The target was a uracil-DNA glycosylase-like domain-containing protein.

Target sequence: MARPRLIRLLEEVRACRLCEDVLPLGPRPVIRAARSARILIIGQAPGTRVHATGIPWNDPSGDRLREWLAMDAETFYDERRIAIMPMGLCYPGRGRSGDLPPRPECAPTWHERVRAELPALRLTLLIGQYAQRYYLAPSGAWRGSLTENVRHYAAVLPGYFPLPHPSPRNRLWLRQRPWFEAEVVPALREAVREALSAAPSA

Starting nanobody sequence: QVQLQESGGGLVQPGGSLRLSCAASGFTFSKYWMSWVRQAPGEGREWVSSISSSRGRTYYADSVKGRFTIARDNVKNTLYLLMDSLKSDDTAVYYCARSNPGGGPPSWGQGTQVTVSS

Modelled complex:
Amino acid sequence: MARPRLIRLLEEVRACRLCEDVLPLGPRPVIRAARSARILIIGQAPGTRVHATGIPWNDPSGDRLREWLAMDAETFYDERRIAIMPMGLCYPGRGRSGDLPPRPECAPTWHERVRAELPALRLTLLIGQYAQRYYLAPSGAWRGSLTENVRHYAAVLPGYFPLPHPSPRNRLWLRQRPWFEAEVVPALREAVREALSAAPSA
Amino acid sequence: QVQLQESGGGLVQPGGSLRLSCAASGFTFSKYWMSWVRQAPGEGREWVSSISSSRGRTYYADSVKGRFTIARDNVKNTLYLLMDSLKSDDTAVYYCARSNPGGGPPSWGQGTQVTVSS
Repeated sequence: MARPRLIRLLEEVRACRLCEDVLPLGPRPVIRAARSARILIIGQAPGTRVHATGIPWNDPSGDRLREWLAMDAETFYDERRIAIMPMGLCYPGRGRSGDLPPRPECAPTWHERVRAELPALRLTLLIGQYAQRYYLAPSGAWRGSLTENVRHYAAVLPGYFPLPHPSPRNRLWLRQRPWFEAEVVPALREAVREALSAAPSA
Repeated sequence: QVQLQESGGGLVQPGGSLRLSCAASGFTFSKYWMSWVRQAPGEGREWVSSISSSRGRTYYADSVKGRFTIARDNVKNTLYLLMDSLKSDDTAVYYCARSNPGGGPPSWGQGTQVTVSS
């Protein structure tokens, strides 16, 4: 009996050792997906807590993200509705003021193959500049900065929704830009509701 | 074979109005977000307006808010852009675009020229 293609692909992803020589805690790819998923969440890379538990967004940044989405944990972790695939699937190591950038090899190796197995997607969240550059630059939709992408989110709807990182370290960015909470978050919640809607008819 | 055919462009004076149409075929029109994008000579493409599939929610670039109205007719499989109070800065080729639900590049029409000149 043939196993579903996505299941076999996720086994390949989880067995990846491409960056083994440079990953300080070794490879541990973090990914969740099912063919029925309507939303794909693309963040930067797992932190140390996510590396240790294997549970994506199980940290204060995840709490803020779920608040922005108006989404409870049951829905957020239901892979039949929400797929999660970071730009770097493994913890990249520590830099000067936080974690290193995602490994640049990772998304080109896996992202296209995984997305090809997700035919039900309606919305892809692009959290942070690495996801935004990777997905928006090839089509010319990259606006020069994360702030400009987020400010003009409507231009890439419904396929993408660019977001700042929900980290507590990003509080100054959020405080300086009240339009994000006032205008962008309500639009994000509407895009999420539409993407998860069972059957709007025409 | 997604097909999008724009029409209704032309020469108008500043302050004038035009209605652009985009006839769509080769896909289930009512299930897709649709957009208008424009390109002035020597510039990149500029998003103008979008309309959602399910609830008809509309979105506009700041440069056209209050002057342009996007609409769709899911029976005729046609997208519209009503352009009022036209300015010389609105001179461009206007393209109809169908969203790609999984992300990636939209499907485009061939465009229709709008020229606003006195």

Every structure and every effect reported here came from a computer's prediction of the interface, and none was measured.

The first variant was W33Y+P101L, in the binder's CDR1 and CDR3 loops (numbered sequentially along the chain), and the model expected binding to fall sharply. In the starting design, Trp33 lay against the target's Leu157, Pro158 and Glu194 and hydrogen-bonded to that glutamate, while the binder's Pro101 rested on target Arg122. With both replaced, the nanobody could not be placed reliably on the target. This variant alone could not show which substitution was responsible, and the starting design remained the incumbent.

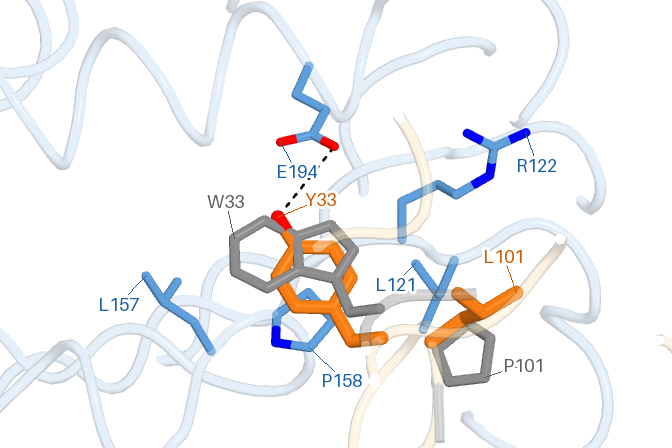
W33Y+P101L, with old side chains in gray, new ones in orange, and target residues Leu121, Arg122, Leu157, Pro158 and Glu194 in blue. These views use one predicted model apiece and draw its polar contacts as dashes; only those that persist from model to model count as bonds in the text.

With W33L in place, the binder plausibly bound the target far worse than the incumbent did. Leucine is hydrophobic, but it has neither tryptophan's broad, flat face to cover target Leu157 and Pro158 nor its ring NH to offer Glu194. The predicted arrangement was again uncertain, suggesting that a greasy side chain was not enough here.

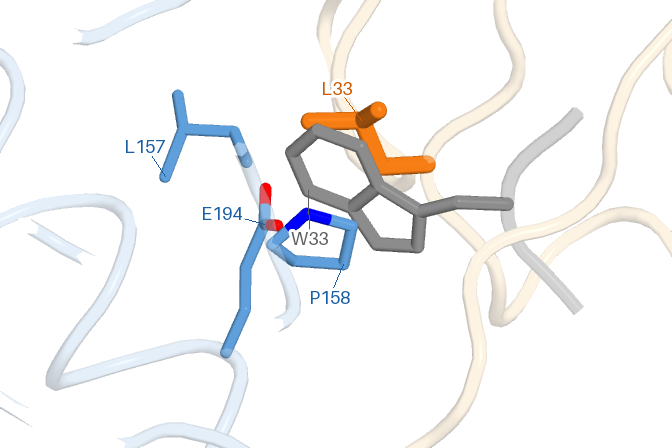
W33L beside the target's Leu157, Pro158 and Glu194.

For W33Y alone, the prediction was much weaker binding. Tyrosine kept an aromatic ring and a hydrogen-bond donor, yet no dependable complex emerged. This substitution was therefore damaging even without P101L, perhaps because the target surface around Leu157 and Pro158 suited the size and shape of tryptophan's fused rings.

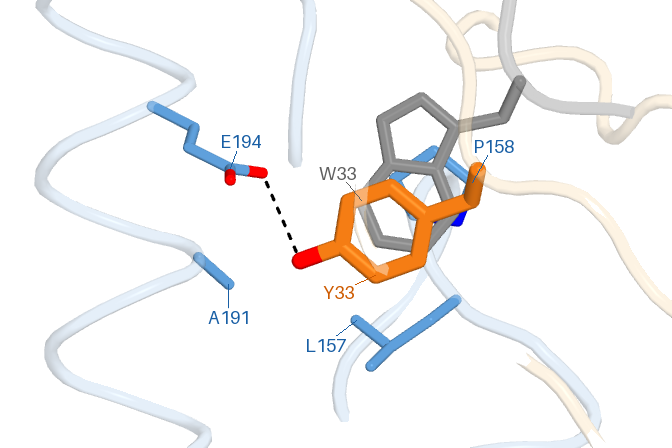
W33Y with target residues Leu157, Pro158, Ala191 and Glu194.

The complex with the binder bearing G104R, in CDR3, was likely tighter than the incumbent's. Neither the glycine nor the arginine held a lasting contact with the target. Elsewhere, the binder's Tyr32 settled against target Ala202, and its Ser53 lost a hydrogen bond to target Glu194. These shifts did not clearly explain the gain, although replacing a flexible glycine may have steadied the loop. G104R was carried forward.

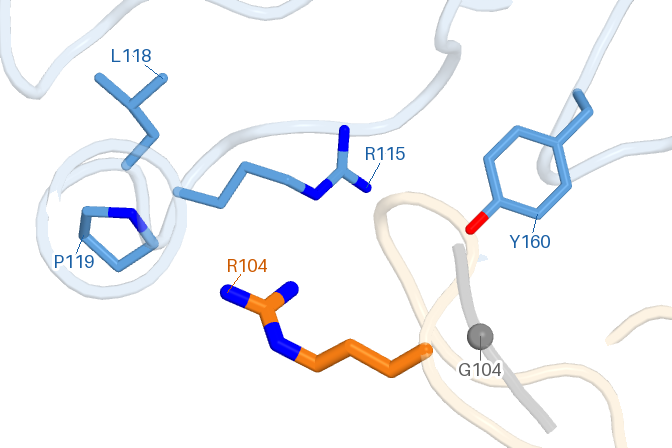
G104R and the target's Arg115, Leu118, Pro119 and Tyr160.

For S99L, also in CDR3, the model expected binding to rise. Serine already touched the target's Pro158, and leucine kept the same partner. A proline ring offers a nonpolar surface, so a larger hydrocarbon side chain probably covered it better than a small, polar one could. The new incumbent carried S99L along with G104R.

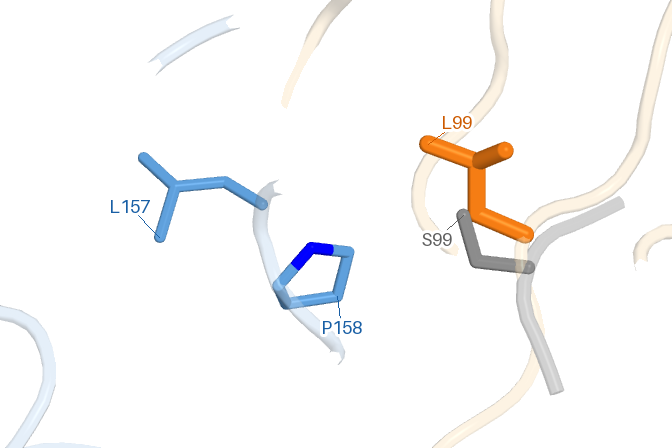
S99L next to target Leu157 and Pro158.

With Y59Q in CDR2, the nanobody plausibly bound far less well. Tyr59 had lain across the target's Ala154 and Leu157, and with glutamine there the model could not settle on how the proteins met. A flexible, polar amide was presumably a poor substitute for a ring against these nonpolar side chains.

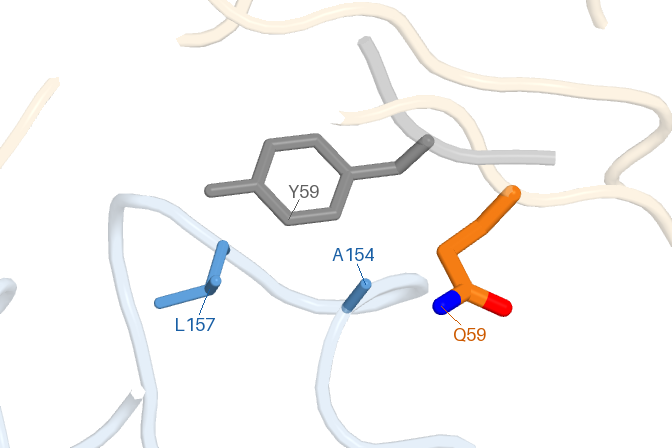
Y59Q beside the target's Ala154 and Leu157.

The call on Y59L was a weakening of predicted binding relative to the incumbent. Leucine still reached target Ala154 and Leu157, and the loss was smaller than with glutamine. Taken together, the two variants suggested that hydrophobic character did part of the job at this position, while tyrosine's larger, flatter ring fitted better. Tyr59 stayed.

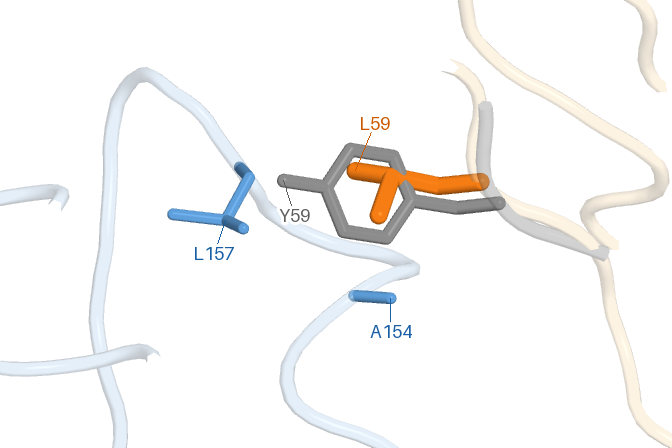
Y59L with target residues Ala154 and Leu157.

Y59L+G102E gave a complex that was likely far looser than the incumbent's. In CDR3, the backbone of Gly102 had hydrogen-bonded to target Arg115 and to the backbone of target Leu121 and Arg122, while the binder's Tyr59 covered Ala154 and Leu157. The double variant had no trustworthy placement. Since Y59L alone had cost less, G102E appeared to add damage of its own, possibly because such a close backbone approach left little room for a side chain.

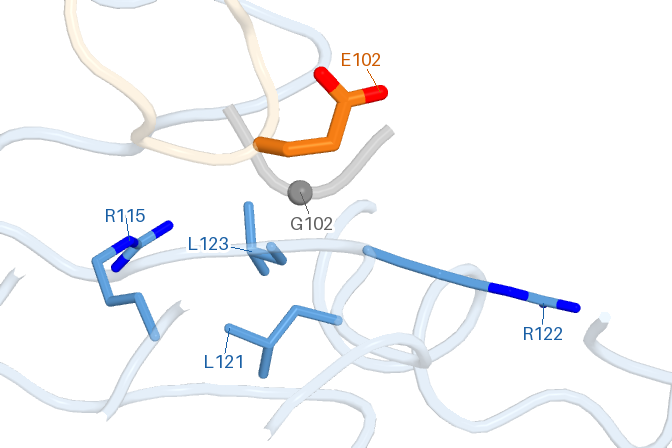
G102E among the target's Arg115, Leu121, Arg122 and Leu123.

For W33H, the model expected a steep fall in binding. The incumbent's Trp33 leaned on target Leu157 and Pro158, whereas the smaller, more polar histidine reached only Pro158. The binder's Tyr32 also lost touch with target Ala202. Trp33 no longer showed a steady hydrogen bond to Glu194 in this incumbent, so its advantage probably lay mainly in the nonpolar surface it covered.

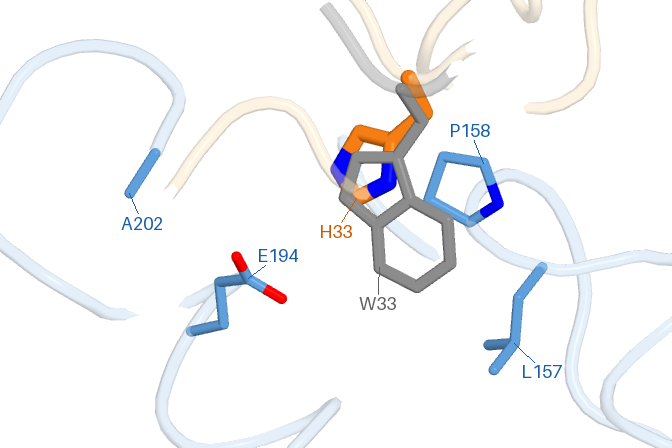
W33H with target Leu157, Pro158, Glu194 and Ala202.

Carrying S50A in CDR2, the binder plausibly held the target less well. Ser50 only grazed target Ala154, and alanine made no consistent contact. So small a change at the interface did not account for the loss. The serine hydroxyl may have helped to position neighboring binder residues, but that was only a guess, and the incumbent kept its serine.

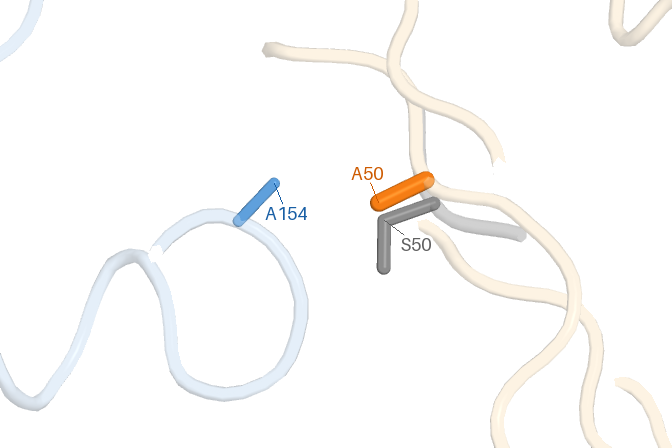
S50A near the target's Ala154.

For K31D+P101F, the prediction was improved binding over the incumbent. In CDR1, Lys31 had brushed target Ser201 and Ala202, and aspartate there had no regular partner. In CDR3, Pro101 had by now only skimmed target Leu121, Arg122 and Ala202, whereas phenylalanine sat against Arg122 and Pro158. The contact between the binder's Tyr32 and target Ala202 disappeared.

An aromatic ring can lie along both an arginine side chain and a proline, which made Phe101 the more visible explanation. Neither substitution was tried alone, however, so the credit belonged to the pair, and both joined the incumbent.

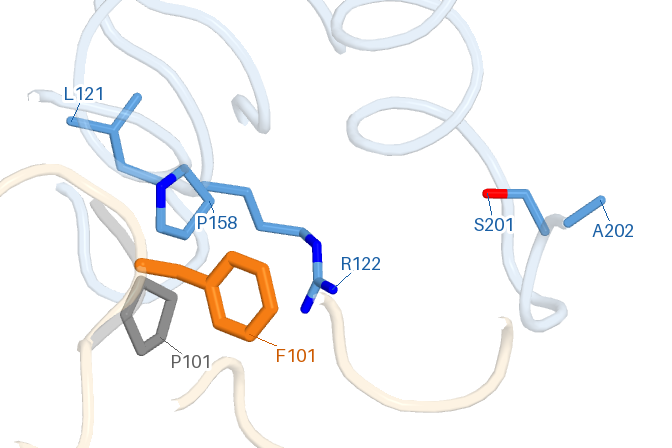
P101F with the target's Leu121, Arg122, Pro158, Ser201 and Ala202.

The complex formed with W33H+F101L was likely much looser. Histidine again kept target Pro158 but gave up Leu157. Leucine at binder position 101 retained phenylalanine's partners, Arg122 and Pro158, and added Ala202, while the binder's Ser54 gained a hydrogen bond to target Glu194. Those additions did not rescue the variant. The earlier result for W33H made it the likelier culprit, leaving the effect of F101L unresolved.

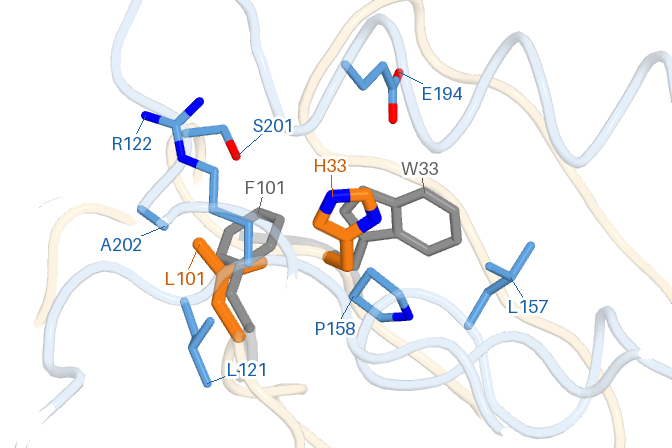
W33H+F101L amid target residues including Arg122, Leu157, Pro158, Glu194 and Ala202.

For L99E, the model expected binding to drop. Glutamate still touched target Pro158, as leucine had, but it brought a charge that the proline ring could not satisfy. Leucine had now outperformed both serine and glutamate against the same partner, which pointed to a preference for nonpolar bulk at this CDR3 position. Leu99 was retained.

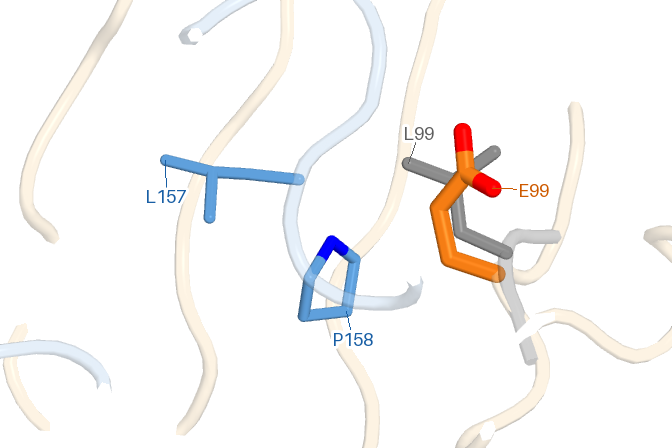
L99E beside target Leu157 and Pro158.

With R55V in CDR2, the binder plausibly bound about as well as before. Arg55 sat close to the target's Arg193, a pairing of positive charges that might seem worth removing. Valine removed it but found no stable contact of its own. The repulsion may have been mild, as it often is where water can screen the charges, and the incumbent stood.

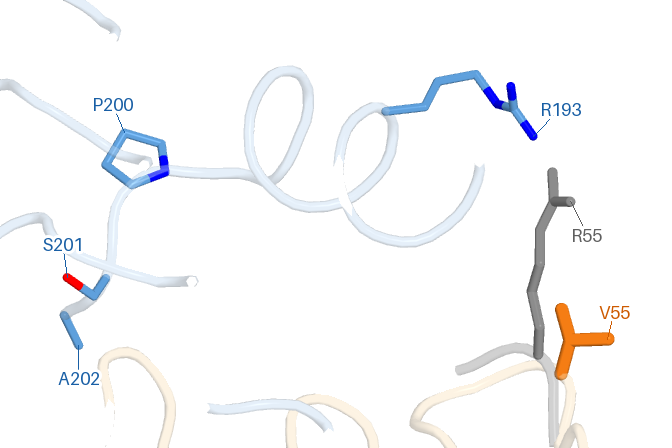
R55V and the target's Arg193, Pro200, Ser201 and Ala202.

The call on the neighboring S54G was essentially unchanged predicted binding. Although Ser54 had hydrogen-bonded to target Glu194 in the starting design, it had no persistent partner in the incumbent, and neither did glycine. Its side chain seemed to contribute little by this stage, and the substitution was not adopted.

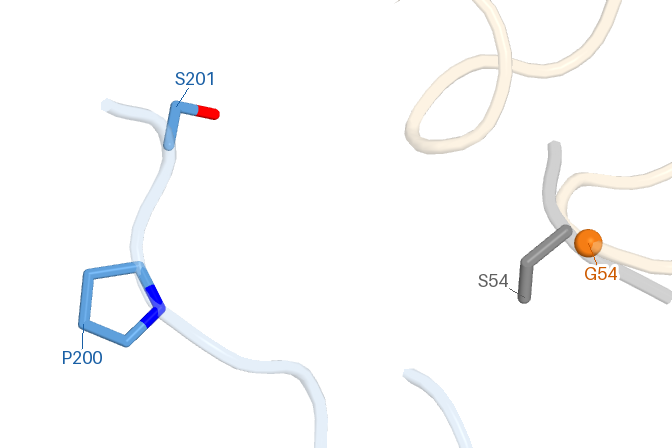
S54G with target residues Pro200 and Ser201.

With R57F+F101D, the complex was likely far looser than the incumbent's. In CDR2, Arg57 had formed a salt bridge with target Glu190, and phenylalanine kept the contact without the charge pairing. Aspartate at binder position 101 stayed against target Arg122 and formed a salt bridge with it, but let go of Pro158. The binder's Gly102 also lost its hydrogen bond to the Arg122 backbone, while its Trp33 regained contact and a hydrogen bond with target Glu194.

The new polar interactions apparently did not make up for what was lost, though the damage could not be divided between the two substitutions.

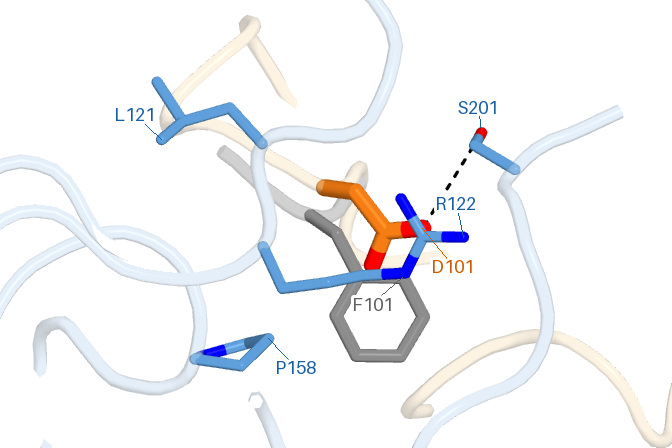
F101D beside the target's Leu121, Arg122, Pro158 and Ser201.

For R55Y, the model expected binding to hold. Like valine, tyrosine took away the positive charge near target Arg193 without engaging the target in any sustained way. Charged, branched and aromatic side chains had all fared similarly, suggesting a tolerant position, and Arg55 remained.

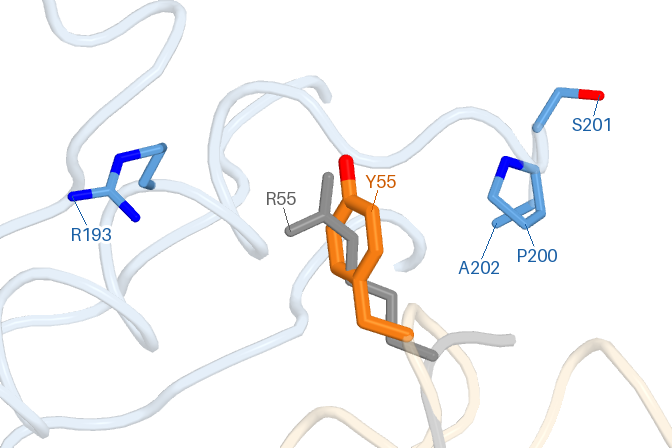
R55Y with target Arg193, Pro200, Ser201 and Ala202.

The best design overall carried K31D+S99L+P101F+G104R. It had a confidently modelled interface and was predicted to bind far better than the starting nanobody.

Final sequence: QVQLQESGGGLVQPGGSLRLSCAASGFTFSDYWMSWVRQAPGEGREWVSSISSSRGRTYYADSVKGRFTIARDNVKNTLYLLMDSLKSDDTAVYYCARLNFGGRPPSWGQGTQVTVSS

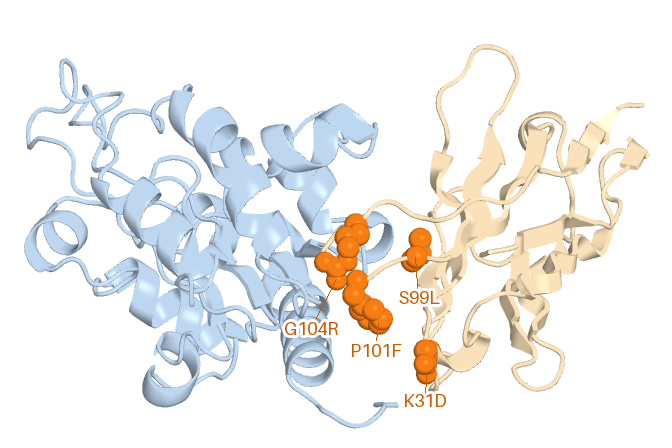
The whole final complex, with the target in pale blue, the binder in pale orange and the side chains that differ from the start as orange spheres.

The predictions favored a binder that covered the target's nonpolar patch of Ala154, Ala155, Leu157 and Pro158 with large hydrophobic side chains. That meant tryptophan at binder position 33 over Leu157 and Pro158, tyrosine at 59 over Ala154 and Leu157, and leucine at 99 against Pro158. Phenylalanine at 101, favored together with Asp31, spanned target Pro158 and Arg122. The binder's framework Trp47 lay on Ala154 and Ala155, though it was never varied.

Around that patch, the favored design paired its Arg57 with target Glu190 and used the CDR3 backbone for hydrogen bonds, from Gly102 to target Arg115 and Arg122 and from Gly103 to target Tyr160. The predictions also preferred arginine to glycine at binder position 104 and serine to alanine at 50, for reasons the contacts left unclear, and were indifferent to the changes tried at 54 and 55. They argued against shrinking Trp33, taking the ring from Tyr59, placing polar or acidic side chains at 99 and, on less direct evidence, replacing Gly102 with glutamate.